The target was the eukaryotic large ribosomal subunit protein uL11A. The site covered a strand surface and the helices and loops beside it, mixing hydrophobic and basic side chains.

Target sequence: MPPKFDPNEVKTIFMRAVGGEVAGGSTLAPKIGPLGLSPKKVGEDIAKATKDWKGLRVTVKLTIQNRQAAVSVVPSASALVIKALKEPARDRKKDKNVAHSGNVSLDEIIEVARTMRFKSLAKELSGTVKEILGTAFSVGCTVDGKNPHDVQKEIDNGEIEIPQE

The starting design was an 82-residue minibinder: SRRYRLEILERFIRRFREYGGRFRGGEEYLRLLAEMFLLDEDATVDEIFEFAYDEAEDDGNEDMMRLLEEFMREVRRERRRR

Structure prediction before any mutation:
């Protein structure tokens, strides 16, 4: 006997998606079909919700209640840094050690930090900027032509001043 | 079980913090894991860590990839011993 739906029950599902692409029904159907949702409709909703992330693999949060799905993008610092690099999308599954070789301006890093403030544990924007610089280092890009760790040191030394907000 | 899932999450959090802050941009992976463990009840432990690994791979974050692999190898080894 299948379980009865509780209209007040909220179900949450996380998925990886490529921004702007309609997710295939075979990927979605096992996860949402039992919940009474159309894989085709949800796949189209995901594509619409991720249009600003075209070509980037992002995490999508599906919030399901009363046989309806709300789609949201779970922001990540890494995706925002890669987007600022303006590199073409790559098939990361085939080349898992690809390092990004581009450069991002410090001003772009600051804007990423402002966007990610809500998830930051830092007390000040400068702390969040240093977090994003750590992400840039892990991604493998330079910031203002420098190693991101060197930029972190310049902030710590007062050589670079970050707005308080 | 939910209790088992929370124990695994707590163990990973300790392991992540023991890495000495090398993952300055890595707090977002920790938040992703915590949200999945708490909210995505149908996802298995393996699925959740594979999800985080895929994100680290897309970011080119070799240190996070290594941490996730090492931790999950340990977890899987423990399951086989029972």
């Amino acid at each position: 006997m299948p379980p009865k739906f509780d209209p007040n029950e909220v179900k949450t599902i996380f998925m990886r998606a490529v921004g702007g692409e309609v997710a295939g029904g075979s990927t979605l159907a096992p996860k949402i079909g039992p919940l009474g949702l159309s894989p085709k409709k949800v796949g189209e909703d995901i594509a619409k919700a991720t249009k600003d992330w075209k070509g980037l693999r992002v995490t999508v949060k599906l919030t399901i209640q009363n046989r309806q799905a709300a789609v949201s993008v779970v922001p990540s610092a890494s995706a925002l840094v890669i987007k600022a690099l303006k590199e073409p999308a790559r098939d990361r599954k085939k080349d898992k050690n690809v390092a990004h070789s581009g450069n991002v301006s410090l001003d772009e890093i600051i804007e990423v930090a402002r966007t990610m403030r809500f998830k930051s544990l830092a007390k000040e924007l400068s702390g969040t900027v240093k977090e994003i610089l750590g992400t840039a280092f892990s991604v493998g890009c330079t910031v203002d032509g420098k190693n991101p760790h060197d930029v972190q040191k310049e902030i710590d030394n007062g050589e670079i001043e970050i707005p308080q907000e | 079980s939910r209790r088992y899932r929370l124990e695994i999450l707590e163990r990973f959090i300790r392991r992540f913090r023991e890495y000495g802050g090398r993952f300055r941009g890595g707090e977002e992976y920790l938040r992703l894991l915590a949200e999945m463990f708490l909210l995505d009840e149908d996802a298995t432990v393996d699925e959740i860590f594979e999800f985080a690994y895929d994100e680290a791979e897309d970011d080119g974050n070799e240190d996070m990839m290594r941490l996730l692999e090492e931790f999950m190898r340990e977890v899987r080894r423990e399951r086989r011993r029972r």

All structures and effects described here came from computer predictions, not measurements. Each design was compared with the incumbent, the best design up to that point. Changes always refer to the binder, and the residues they contact belong to the target.

## Design 1

E27→G altered a helix 2 residue that grazed L121, and G60→R a loop residue that grazed S138. The pair was predicted to strengthen binding greatly and became the incumbent. The new side chain at 60 only brushed S138 and V139, but the binder shifted. Its R24 now packed on G134 and T135 and hydrogen-bonded to S138, while a few contacts elsewhere were lost. The gain probably came from this repositioning.

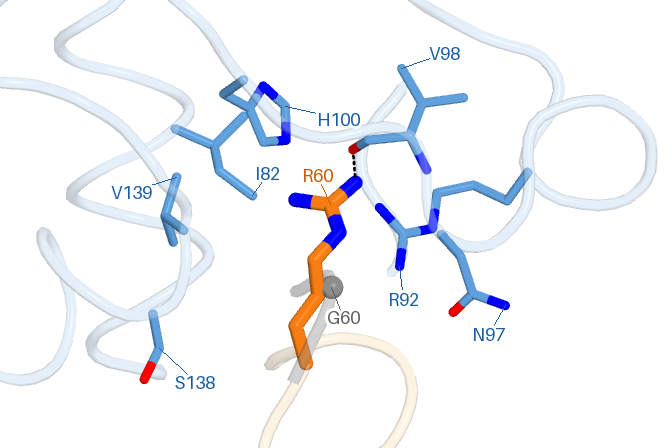
G60→R near target S138 and V139, with the old side chain gray, the new one orange and target residues blue. Each close-up shows one of several predicted models, with close polar atoms joined by dashes; only those that persist from model to model count as bonds in the text.

## Design 2

F51→S replaced a helix 3 ring that packed on F14, M15, R16 and T59, while D59→F removed a hydrogen bond to S78. This was expected to be a much weaker binder. No reliable pose emerged. Losing a large nonpolar contact and putting bulk at a polar one were both plausible causes.

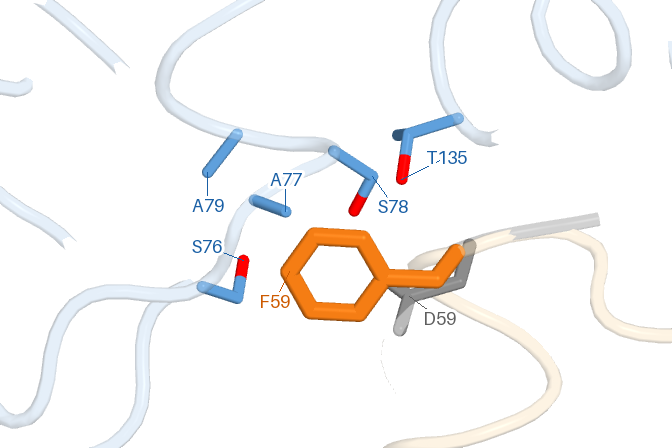
D59→F laid onto the earlier pose, near target S76, A77 and S78.

## Design 3

R24→L changed the loop arginine lying against G134, T135 and S138, and E35→A shortened a helix 2 residue packed on F14. The modelled interaction got weaker. Both replacements made only glancing contact, although binder L39 gained packing on F14. Leucine cannot supply arginine's hydrogen bond, and alanine probably covered too little of the ring.

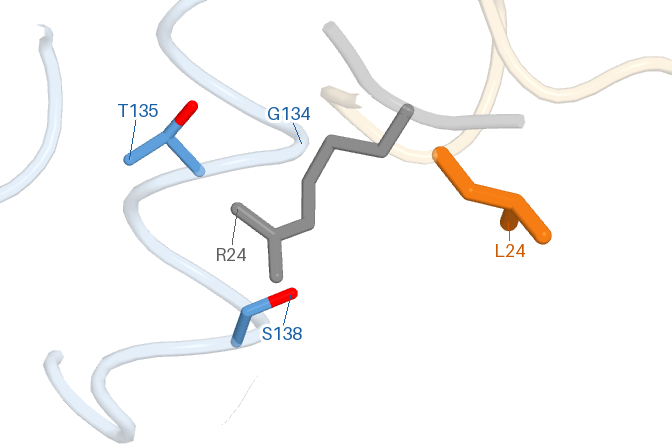
R24→L beside target G134, T135 and S138.

## Design 4

E28→Q altered a helix 2 residue that packed on S76, M116 and K119 and hydrogen-bonded to the A77 backbone. E35→R reversed the charge beside F14. Together they were computed to be unfavorable. Q28 kept only K119. R35 still packed on F14 but brought a positive charge close to K61, suggesting repulsion.

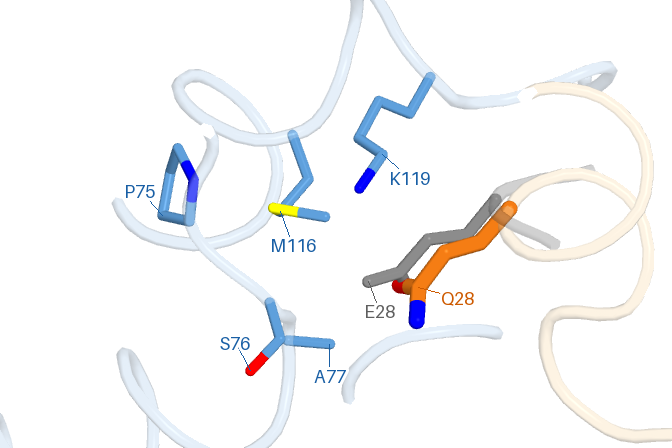
E28→Q among target S76, A77, M116 and K119.

## Design 5

R24→E reversed the charge facing G134, T135 and S138. E55→D shortened a helix 3 residue that salt-bridged R16 and hydrogen-bonded to T59. The combination was predicted to be strongly deleterious. The binder moved, leaving E24 with a backbone hydrogen bond to A122 and D55 bridging R16 and K119. These links apparently could not replace the arginine's contacts or binder E28's lost hold on A77 and M116.

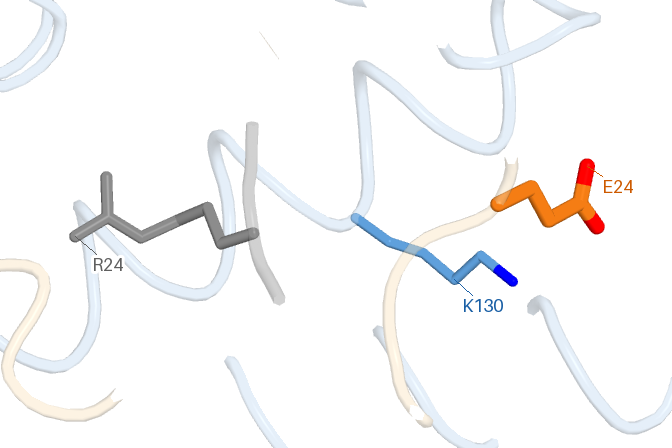
R24→E near target K130, with the old binder laid onto the new pose.

## Design 6

L39→H changed a helix 2 residue resting on T12, and F51→D replaced the ring against F14, M15, R16 and T59. A weaker binder was expected. H39 still packed on T12, but D51 scarcely reached F14 and R16. A short, charged side chain probably suited this partly nonpolar patch poorly.

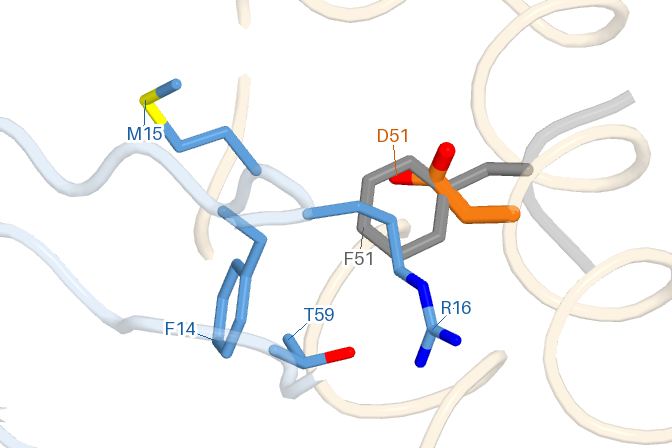
F51→D facing target F14, M15, R16 and T59.

## Design 7

E28→D shortened the residue contacting S76, A77, M116 and K119, and E35→N the one on F14. The modelled interaction got much weaker. N35 stayed on F14. D28 kept the A77 hydrogen bond but lost its packing, and binder R24 lost T135 packing and its S138 bond. Since position 28 kept its charge, reach may have mattered there.

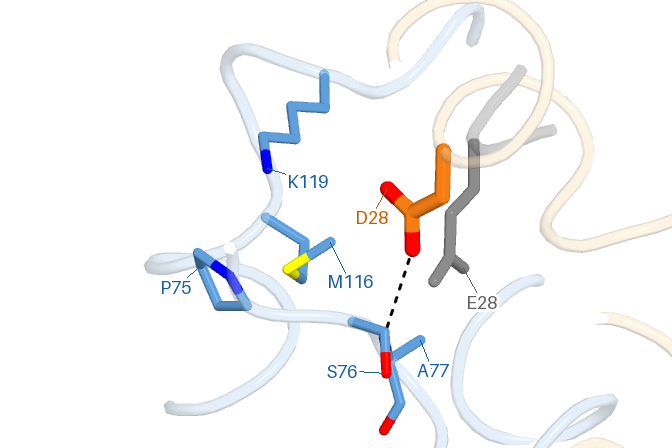
E28→D near target S76, A77, M116 and K119.

## Design 8

G25→N in a loop and M72→L in helix 4 changed residues without lasting target contact. R31→H replaced a helix 2 arginine that packed on K119 and hydrogen-bonded to the F118 backbone. The trio was computed to be highly favorable and became the incumbent.

N25 hydrogen-bonded to T135, H31 packed on both F118 and K119, and L72 stayed off the target. Binder E35 gained a salt bridge with K61, while binder D59 lost its S78 bond. The added polar contacts and ring packing likely helped, though no single change could be credited.

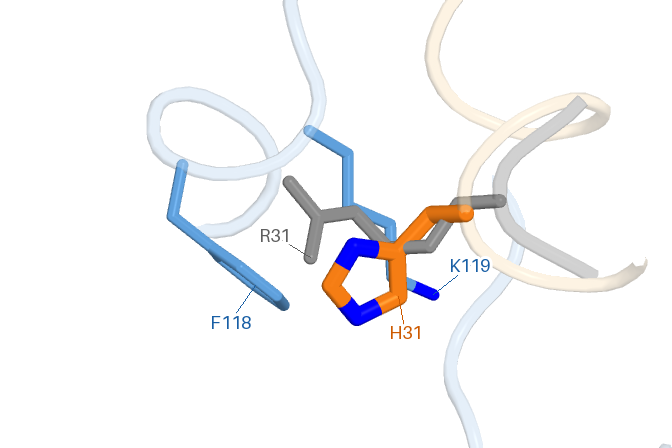
R31→H beside target F118 and K119.

## Design 9

L30→R changed a helix 2 residue grazing L121, F51→V shrank the side chain on the F14 patch, and D58→Q removed helix 3 salt bridges to R16 and R57. This set was predicted to weaken binding sharply. The model found no dependable pose. Reduced packing and a less acidic face opposite a basic surface could both have contributed.

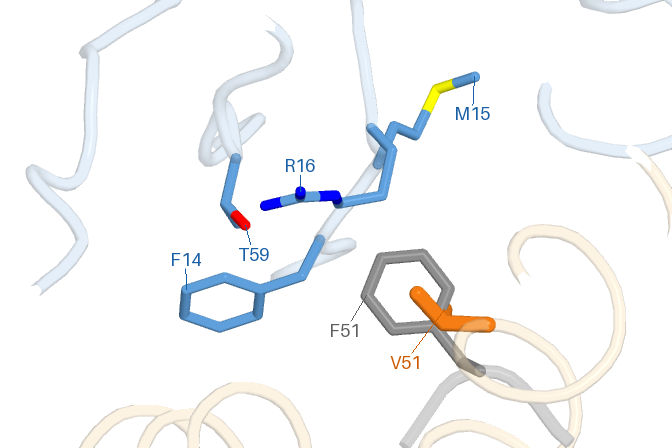
F51→V with target F14, M15, R16 and T59.

## Design 10

E28→L replaced the residue contacting S76, A77 and M116. M36→Y enlarged a helix 2 residue on F14, and D54→W a helix 3 residue just reaching R16 and R57. The result was expected to be a far weaker binder. Its placement was uncertain. Leucine's side chain cannot hydrogen-bond to A77, and the two rings may have crowded the interface.

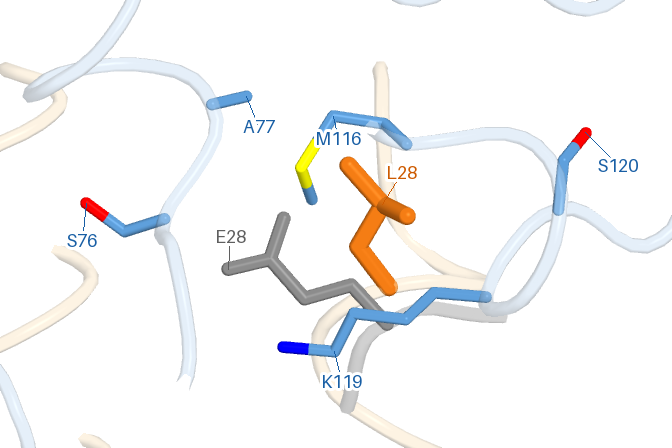
E28→L near target S76, A77, M116 and K119.

## Design 11

N25→G and R60→G removed loop side chains that hydrogen-bonded to T135 and the S138 backbone, respectively. L39→E put an acid against T12. These changes were computed to be very unfavorable. E39 kept T12 and salt-bridged K61, but the glycines made little or no contact. Releasing the target helix at two points probably outweighed the new bridge.

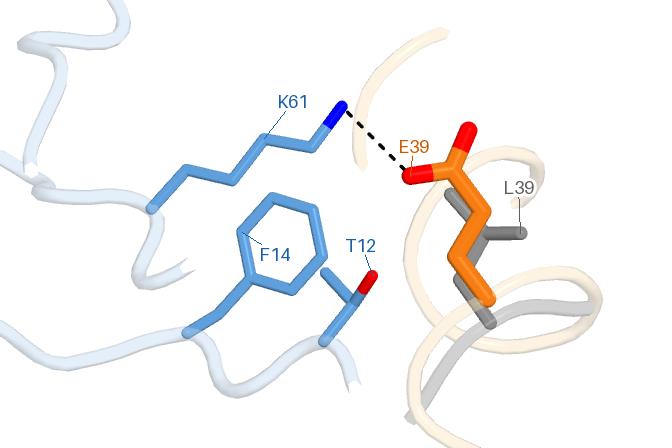
L39→E near target T12, F14 and K61.

## Design 12

E28→Q neutralized the residue at S76, A77 and M116, and E55→Q the one bound to R16 and T59. E57→D changed a helix 3 residue with no steady contact. The set was predicted to be neutral, and the incumbent stayed.

Q28 kept those contacts and added a backbone hydrogen bond with K119, Q55 hydrogen-bonded to R16 and S76, and D57 remained uninvolved. Length and hydrogen bonding thus seemed more important than charge at 28 and 55. This also pointed to E35→R as the likelier problem in design 4, although the incumbent then was different.

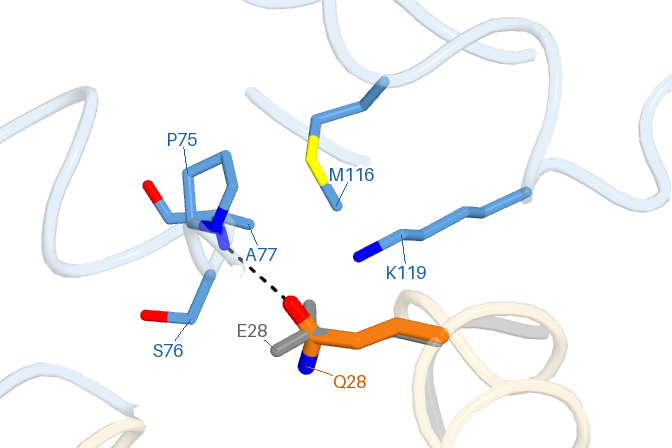
E28→Q with target S76, A77, M116 and K119.

## Design 13

A43→S in a loop and I48→L in helix 3 changed residues lacking stable target contacts. Binding was predicted to weaken. Neither replacement engaged the target, but binder D40 lost its hydrogen bond to the F14 backbone, perhaps through a small adjustment of the binder's fold.

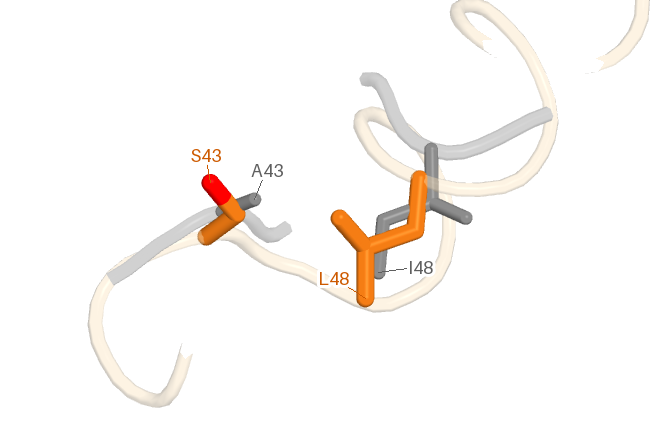
A43→S and I48→L, with no target residue close enough to draw.

## Design 14

L39→E changed the leucine on T12, paired with I48→L away from the target. The modelled interaction weakened. E39 again packed on T12 and bridged K61, and L48 made no steady contact. The contacts did not explain the decline, though sharing I48→L with design 13 made that change a suspect.

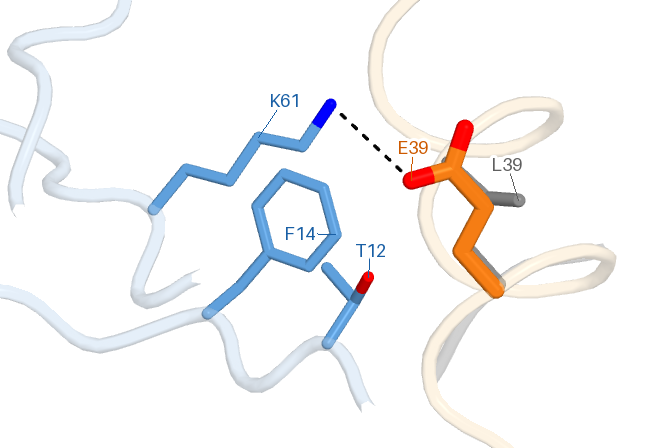
L39→E beside target T12, F14 and K61.

## Design 15

E28→L replaced the glutamate at S76, A77 and M116, and R60→G the arginine bonded to the S138 backbone. The pair was predicted to be strongly deleterious. L28 only skimmed A77, G60 lost contact, and binder H31 came off F118. Two polar anchors disappeared together, which likely loosened the interface.

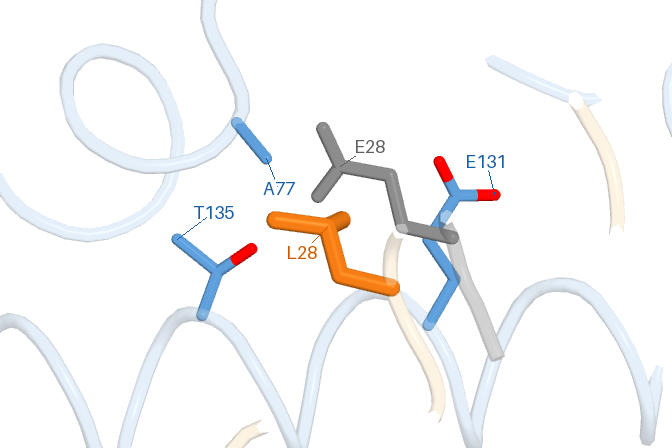
E28→L near target A77, E131 and T135, with the old binder laid onto the new pose.

## Design 16

F16→Y altered a helix 1 residue packed on L121, G27→P one grazing K119 and L121, and E57→L one without steady contact. A much weaker binder was expected. None of the replacements held the target, the pose shifted, and binder D40 lost its F14 backbone bond. Proline may have distorted helix 2, or tyrosine's hydroxyl may have been unwelcome beside L121.

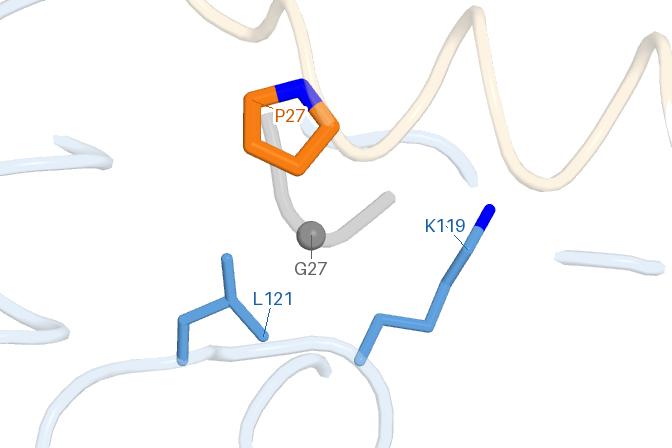
G27→P near target K119 and L121.

## Design 17

A43→S changed the loop alanine that had no steady contact, and F51→I the ring on F14, M15, R16 and T59. The pair was predicted to be beneficial and became the incumbent.

I51 retained packing on F14 and R16, and S43 hydrogen-bonded to target K31. Binder E47 and D42 gained salt bridges to K31 and K11, respectively. Isoleucine may have kept enough nonpolar bulk while letting this edge settle closer. Serine had made no such bond in design 13, so its role seemed to depend on the accompanying change.

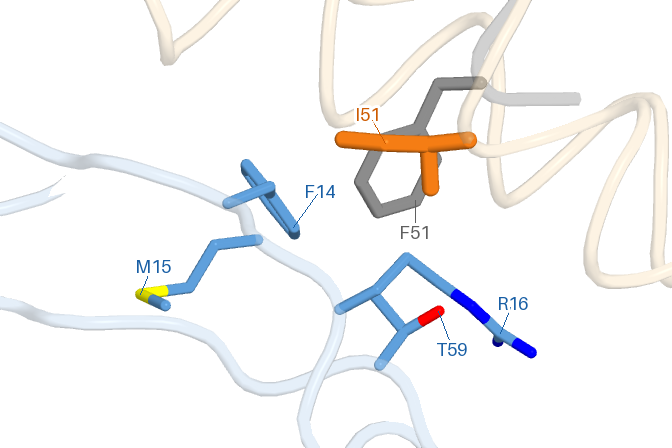
F51→I against target F14, M15, R16 and T59.

## What the target wants

Design 17 was the best overall, with a confidently modelled interface and much stronger predicted binding than the start. It carried E27→G, G60→R, G25→N, R31→H, M72→L, A43→S and F51→I.

Final sequence: SRRYRLEILERFIRRFREYGGRFRNGGEYLHLLAEMFLLDEDSTVDEIFEIAYDEAEDDRNEDMMRLLEEFLREVRRERRRR

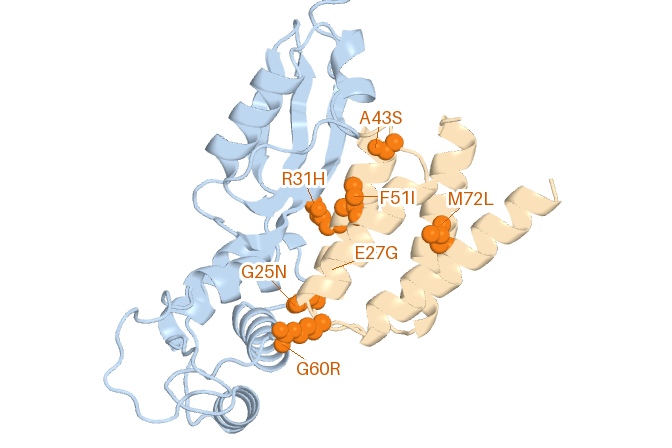
The final complex, with the target pale blue, the binder pale orange and side chains differing from the start as orange spheres.

On the strands, the predictions favored covering target F14 with binder E35, M36 and a sizeable hydrophobic residue at 51, either isoleucine or phenylalanine. Around that patch, binder acids D42, E47, E35 and D58 met target K11, K31, K61 and the R16/R57 pair, respectively. Positions 28 and 55 suited long polar side chains, with glutamate or glutamine both workable. Binder R24, N25 and R60 supplied hydrogen bonds to target T135 and S138, while binder H31 packed on F118 and K119, and binder F16 on L121.

The predictions disfavored designs with small residues at 51, aspartate or leucine at 28, arginine at 35, proline at 27, leucine at 48, or loss of the arginine at 24 or 60. All of these came alongside other changes, so their individual effects remained inferences.